Mutations in a minibinder designed against a DUF6378 domain-containing protein

The target was a DUF6378 domain-containing protein, represented by a sequence that may be just one domain of it.

Target sequence: MASKHIEILKEAEKIVSNSREKAYGNKLANHTNIAKLWSAYLDIGISPKEVAMMMCLLKIARTKLGEYHPDNYVDLVGYGAIAGELADKTEKQLDFDLGLTDPD

The binding site was mostly helical. It combined a nonpolar patch (Ile34, Leu37, Trp38, Tyr41, Leu42, Met54, Met55 and Leu58) with polar residues such as Asn26, Asn30 and His31 and charged ones such as Arg20, Lys59, Arg62 and Asp75. The binder, 83 residues long, met this site with its first two helices.

Starting binder sequence: SDREELLRFFLDKYEVLKILARAKRRRNPGGAAEVLEGLARSAAEMRRLFIAAAEELDGPPSDEDLAEVARAQREIVDDFRRQ

In silico complex, binder last:
Amino acid sequence: MASKHIEILKEAEKIVSNSREKAYGNKLANHTNIAKLWSAYLDIGISPKEVAMMMCLLKIARTKLGEYHPDNYVDLVGYGAIAGELADKTEKQLDFDLGLTDPD
Amino acid sequence: SDREELLRFFLDKYEVLKILARAKRRRNPGGAAEVLEGLARSAAEMRRLFIAAAEELDGPPSDEDLAEVARAQREIVDDFRRQ
Repeated sequence: MASKHIEILKEAEKIVSNSREKAYGNKLANHTNIAKLWSAYLDIGISPKEVAMMMCLLKIARTKLGEYHPDNYVDLVGYGAIAGELADKTEKQLDFDLGLTDPD
Repeated sequence: SDREELLRFFLDKYEVLKILARAKRRRNPGGAAEVLEGLARSAAEMRRLFIAAAEELDGPPSDEDLAEVARAQREIVDDFRRQ
């Protein structure tokens, strides 16, 4: 029987799973669009990874409100995974632009 | 559902934008009107992004979902004015 921490990981996996390819791709694209919008508003460079990281910070802050809401922990794990995906895509794109790696 | 996740995604983003606006105001003493104007514009653009994302997913948002987003948009401005 899975313990609670495994349940949280499994639920986060469902949220970011490729079995919902349209919804997952939609989430990644929206991080890019939000990053552009907030960069313009704040007059600083905000990357899509940083949008996901700010979502992580929001979920961390919500755990301070006193009531236990397991969705905050599930969402924290999910946004962390999205942030890692966006960071990885950024590194691969930069390497490609500079000619440092092949595309595989 | 995917629609419920999309709505929650954007409502959470409005909460973050509200926090960012407070920080921008503190860094621009005397510029509150300009910060508010930009905030209102940014909140409106986020609503357009929500509608576009819903269309890409499976069609226009429900009236109830649009009302939720409109409420978040109004609250972000009202919160700023209360500062």

All structures and binding effects described here were computed, and none was measured in a laboratory. Each mutant was made from the current lead, initially the starting binder, and compared with it. Mutations always refer to the binder.

Mutant 1. For Arg3Gln + Val35Ser, binding was expected to be stronger than that of the starting binder. Position 3, in helix 1, had no stable contact with the target as either residue. In helix 2, Val35 had hydrogen bonded to target Tyr41 through its backbone, whereas Ser35 could offer that tyrosine its side-chain hydroxyl. Binder Ala21 also gained contact with Tyr41 and binder Lys13 with target His31, while binder Met46 lost target Leu37. The serine was the more plausible source of the gain, but neither mutation was tested alone. Both were carried forward in the current lead.

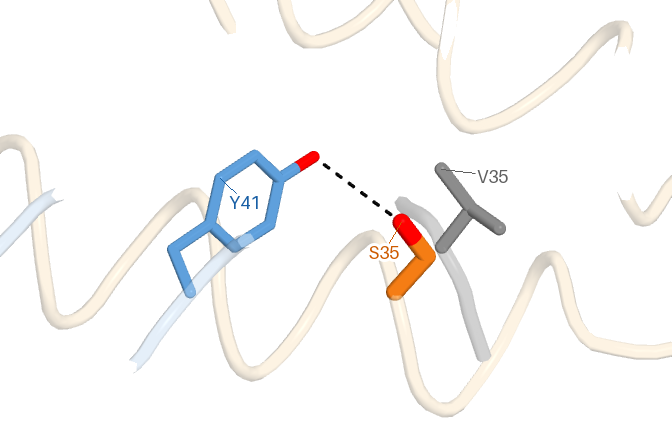
Val35Ser beside target Tyr41, with the old side chain in gray, the new one in orange and the target in blue. Only one of the repeated predictions is pictured each time, with dashes for its possible hydrogen bonds; some don't hold up in repeat predictions, and the text doesn't count them.

Mutant 2. With Asp58Ser, the binder was predicted to bind about as well as the current lead. Asp58, in helix 2, had formed a salt bridge with Arg20 in a target loop. Serine made no lasting contact, and elsewhere binder Glu5 came against target Ile15. The salt bridge apparently contributed little, as is common for ion pairs that compete with water. The mutation was not kept.

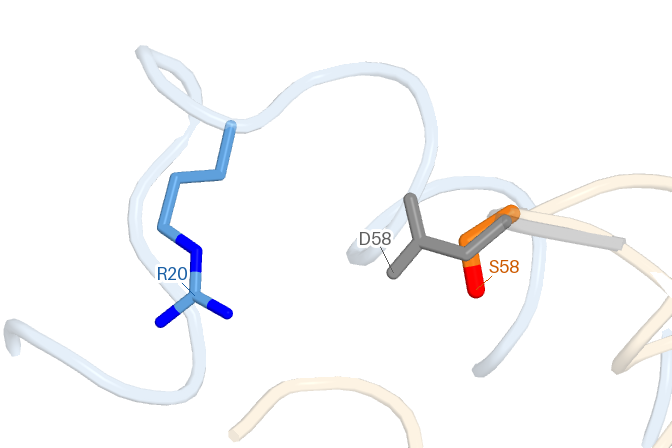
Asp58Ser with target Arg20.

Mutant 3. The Arg8His variant roughly matched the current lead in predicted affinity. In helix 1, Arg8 had formed a salt bridge with target Asp75 while lying near the like charge of target Lys59. Histidine made a hydrogen bond to Asp75 and avoided the charge conflict. The loss and the relief may have cancelled, or both may have been small. Arg8 was retained.

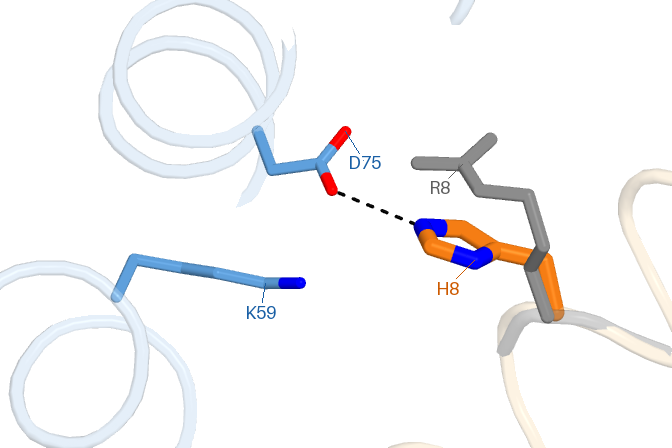
Arg8His with target Lys59 and Asp75.

Mutant 4. Once Glu5Met was introduced, the modelled binder was neither clearly tighter nor clearly weaker. This helix 1 position exchanged a salt bridge with target Lys27 for a nonpolar contact with target Ile15, and binder Arg8 gained a salt bridge with target Asp71. Either kind of side chain seemed able to find a partner here, and the current lead stood.

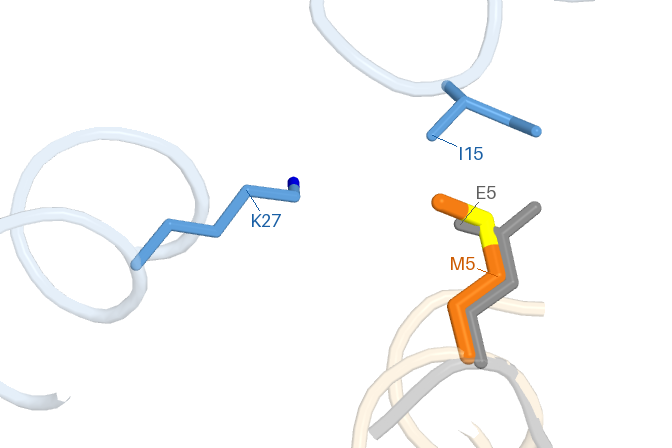
Glu5Met with target Ile15 and Lys27.

Mutant 5. The computed effect of Asp58Tyr on binding was strongly unfavorable. Aspartate had paired with target Arg20, but the tyrosine mutant could not be placed reliably on the target, so its contacts were unknown. Serine had given up the same salt bridge without penalty, which pointed to the bulky aromatic ring, rather than the missing charge, as the likely problem. The mutant was discarded.

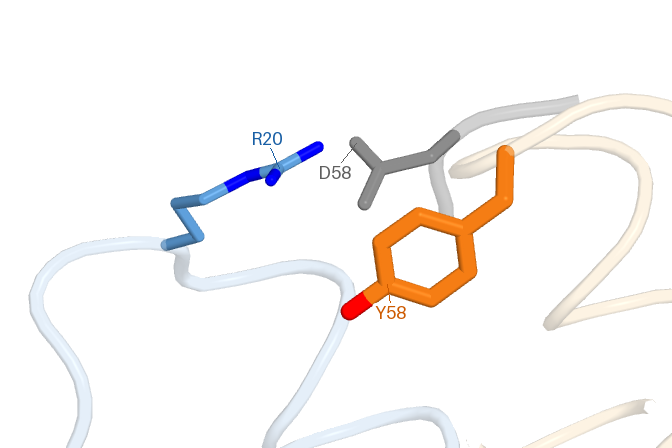
Asp58Tyr laid onto the pose of the current lead, with target Arg20.

Mutant 6. Applied to this binder, Phe9Pro + Gly38Tyr was predicted to be highly detrimental, and it was not kept. Phe9, in helix 1, had rested against target Asn30, His31 and Tyr79, while Gly38, in helix 2, had only grazed target Tyr41. No trustworthy complex emerged for the mutant. Proline removes the aromatic ring and tends to break a helix, and a tyrosine may not have fitted where glycine faced the target. Either could have accounted for the loss.

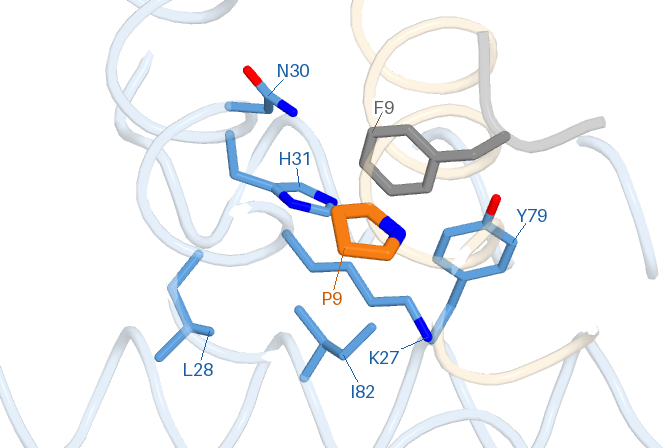
Phe9Pro laid onto the pose of the current lead, with target residues including Asn30, His31 and Tyr79.

Mutant 7. For Leu49Gln, the expected binding was far weaker than that of the current lead. Leu49, in helix 2, had lain against target Asn33 and Leu37. Glutamine kept Asn33 but lost Leu37, and a new contact between binder Met46 and target Ile34 did not compensate. A polar amide was probably a poor substitute for a leucine that covered the edge of the nonpolar patch. Leu49 was retained.

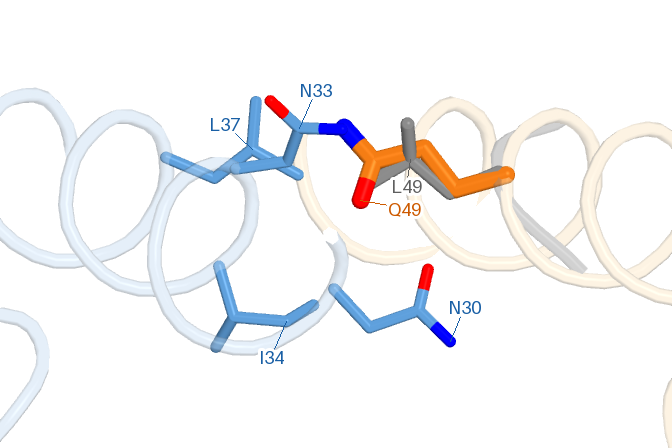
Leu49Gln with target Asn30, Asn33, Ile34 and Leu37.

Mutant 8. With Lys13Arg + Glu56Leu, the binder was predicted to bind much worse. Lys13, in helix 1, had hydrogen bonded to target His31 amid the largely nonpolar target residues Ile34, Trp38, Val51 and Met55. Glu56, in helix 2, had hydrogen bonded to target Asn26. The mutant's position on the target was too uncertain to read contacts from. Arginine's larger charged group may have crowded the pocket, and leucine's side chain cannot hydrogen bond, but the two effects were not separated. Neither mutation was kept.

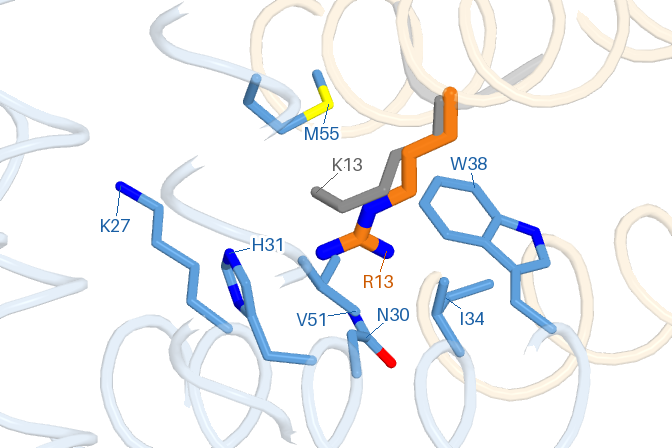
Lys13Arg with target residues including His31, Ile34, Trp38, Val51 and Met55.

Mutant 9. In the Glu15Arg + Ser42Arg variant, predicted affinity fell sharply. Glu15, in helix 1, had contacted target Leu58, and Ser42, in helix 2, had only brushed target Leu37, Trp38 and Tyr41. The mutant yielded no dependable binding arrangement. Arginine at 15 would have brought positive charge toward the region of target Lys59 and Arg62, and arginine at 42 would have pushed a long, charged side chain into the nonpolar patch. Either or both could have been responsible, and the current lead was unchanged.

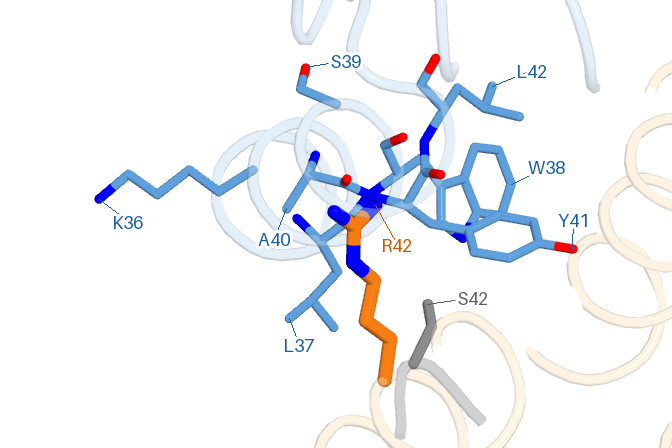
Ser42Arg laid onto the pose of the current lead, with target residues including Leu37, Trp38 and Tyr41.

Mutant 10. Once Ser42Val was introduced, the binder became tighter in the prediction. Where serine had scarcely reached the target, valine sat against target Tyr41. Binder Ser35 still hydrogen bonded to that tyrosine, in this model through its backbone. A compact nonpolar side chain probably filled space beside the aromatic ring without burying a hydroxyl or a charge. This mutant became the current lead.

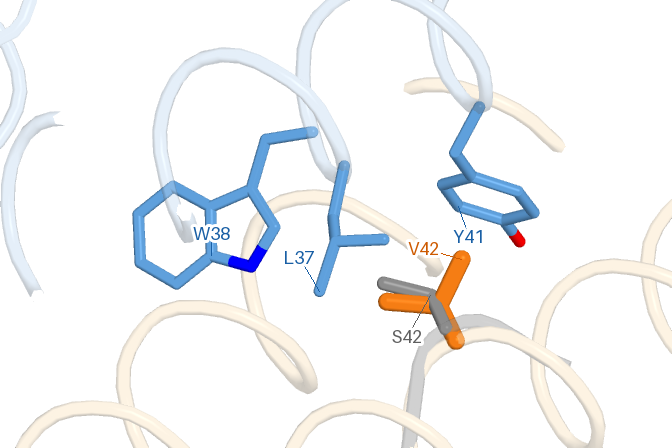
Ser42Val with target Leu37, Trp38 and Tyr41.

Mutant 11. The computed effect of Arg8Lys + Glu56Gln was essentially nil. Lysine preserved the salt bridge with target Asp75 without the close approach to target Lys59, and glutamine preserved the hydrogen bond to target Asn26. Elsewhere, the salt bridge between binder Asp58 and target Arg20 reappeared, while that between binder Glu5 and target Lys27 was lost. Position 56 apparently did not need a negative charge to engage Asn26. The pair was not adopted.

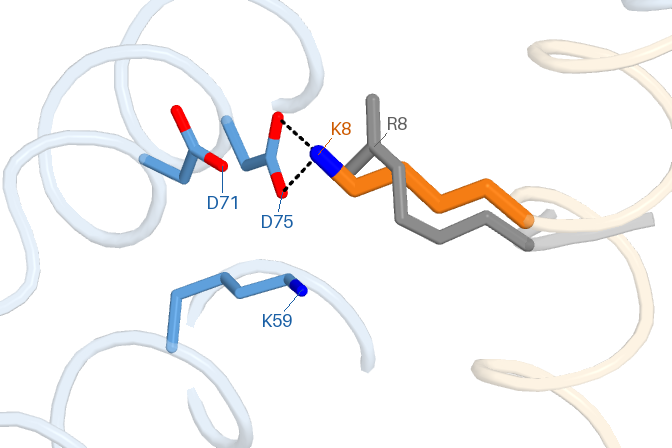
Arg8Lys with target Lys59, Asp71 and Asp75.

Mutant 12. Applied to the current lead, which now carried Val42, Arg8His was again predicted to be neutral. Histidine once more replaced the salt bridge to target Asp75 with a hydrogen bond and eased the conflict with target Lys59. Binder Asp58 also paired with target Arg20. The result agreed with mutant 3, and Arg8 stayed.

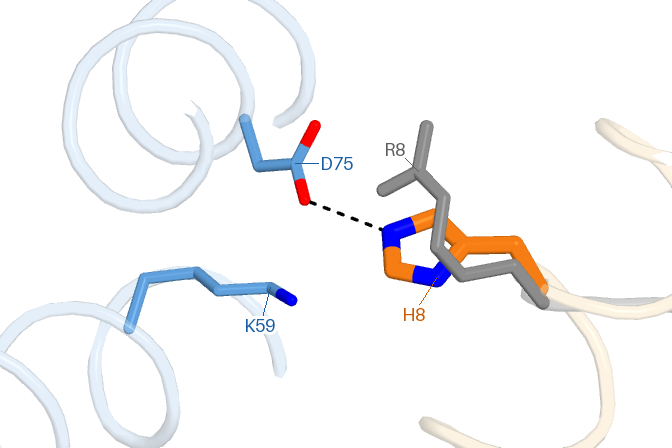
Arg8His in the Val42 background, with target Lys59 and Asp75.

Mutant 13. For Arg27Met, binding was expected to be on par with that of the current lead. Neither side chain at this helix 1 position engaged the target consistently. Binder Glu5, Glu15 and Asp58 gained contacts with target Ile15, Arg62 and Arg20, respectively, but these distant shifts brought no evident benefit. The mutation was not kept.

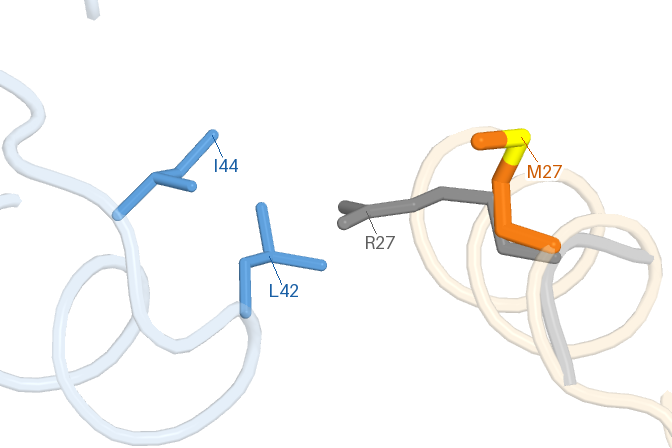
Arg27Met with target Leu42 and Ile44.

Mutant 14. With Gln3Arg + Ala43Met, the binder was predicted to bind equally well. Position 3 in helix 1 and position 43 in helix 2 had no persistent target contact before or after. Binder Glu56 lost its hydrogen bond to target Asn26, and binder Leu57 its side-chain contact with target Lys22, at no apparent cost. That Arg3 could be restored was consistent with Ser35 having driven the gain in mutant 1, though it did not prove this. The current lead kept Gln3 and Ala43.

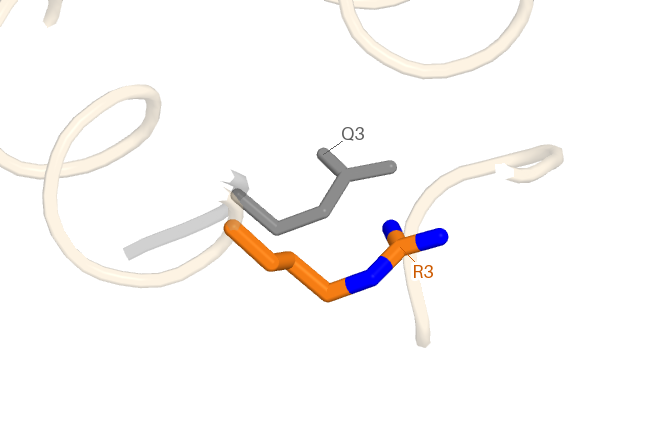
Gln3Arg, with no target residue near enough to be drawn.

Mutant 15. The Arg8Glu variant had about the same modelled affinity as the current lead. Reversing the charge removed both the salt bridge with target Asp75 and the proximity of like charges at target Lys59, leaving glutamate without a regular partner. Taken with the histidine and lysine results, this suggested that position 8 made little net contribution. The mutation was not adopted.

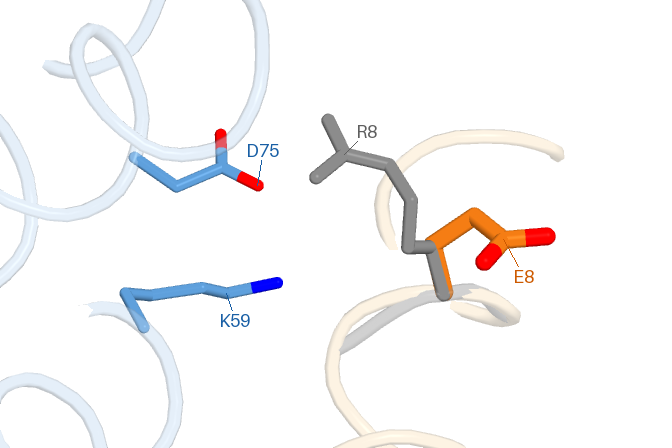
Arg8Glu with target Lys59 and Asp75.

Mutant 16. Once Lys13Ala was introduced, the binder was predicted to become tighter. Lysine had extended among target His31, Ile34, Trp38, Val51 and Met55, whereas alanine touched only Trp38. Binder Phe9 left target Lys27 and gained Ile34 and Met55, and binder Asp12 gained a hydrogen bond to target Tyr79. The salt bridge from binder Glu5 to Lys27 disappeared, as did the closeness of binder Arg8 to target Lys59. Removing the lysine probably spared the cost of burying a charge and let Phe9 settle into the vacated nonpolar space. The arginine result in mutant 8 fitted this reading, although a second mutation was present there. This mutant became the current lead.

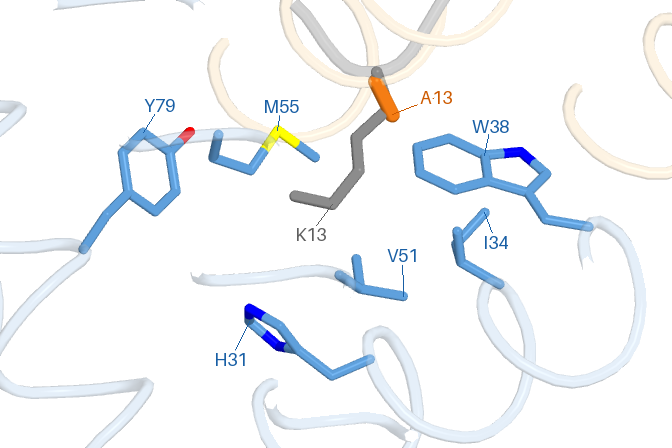
Lys13Ala with target His31, Ile34, Trp38, Val51, Met55 and Tyr79.

Mutant 17. The computed effect of Gly38Ala on binding was negligible. The added methyl group turned a glancing approach to target Tyr41 into a firmer contact, but binder Ala21 lost its contact with that tyrosine and binder Ser35 its hydrogen bond. The backbone hydrogen bond to target Lys22 also shifted from binder Leu57 to Glu56. The methyl seemed to trade contacts around Tyr41 rather than add to them, and Gly38 was retained.

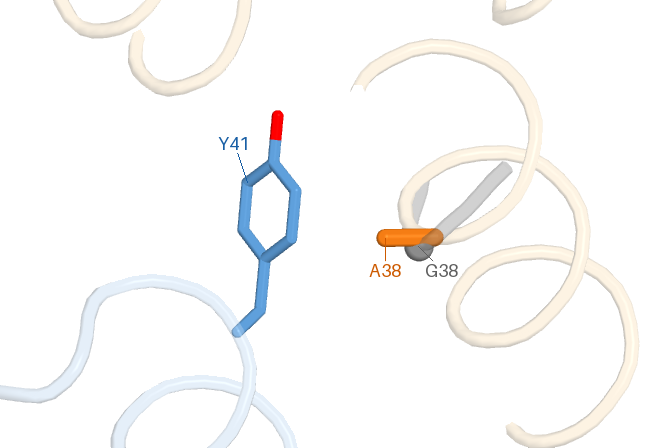
Gly38Ala with target Tyr41.

The best design overall was mutant 16, which differed from the start by Arg3Gln + Lys13Ala + Val35Ser + Ser42Val. It was predicted to bind far better than the starting binder, and its interface was modelled with confidence.

Final binder sequence: SDQEELLRFFLDAYEVLKILARAKRRRNPGGAAESLEGLARVAAEMRRLFIAAAEELDGPPSDEDLAEVARAQREIVDDFRRQ

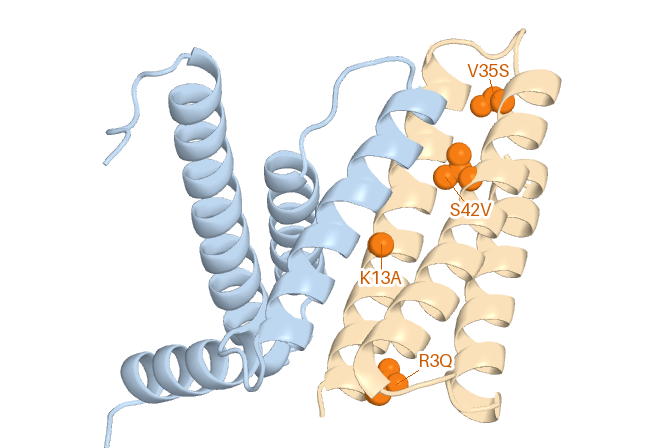
The whole final complex, with the target in pale blue, the binder in pale orange and the side chains that differ from the start as orange spheres.

Overall, the predictions favored close, uncharged coverage of the target's nonpolar patch. In binder helix 1, Phe9 lay against target Ile34 and Met55, with a small alanine at 13 apparently leaving it room. Binder Val16, Leu17 and Leu20, which were never varied, together covered target Trp38, Tyr41, Leu42, Met54 and Leu58. In helix 2, the preferred residues were a compact nonpolar valine at 42 against target Tyr41 and a leucine at 49 against target Leu37. Serine at 35 offered Tyr41 a hydrogen bond, and glycine or alanine served at 38.

Around this core, binder Asp12, also unvaried, paired with target Lys59 and Arg62 and hydrogen bonded to Tyr79. The salt bridges from binder positions 5, 8 and 58 appeared individually dispensable. The predictions disfavored lysine at 13, polar glutamine at 49 and bulky tyrosine at 58. Proline at 9, tyrosine at 38, leucine at 56 and arginine at 13, 15 or 42 also warranted caution, although each was seen only as part of a double mutant.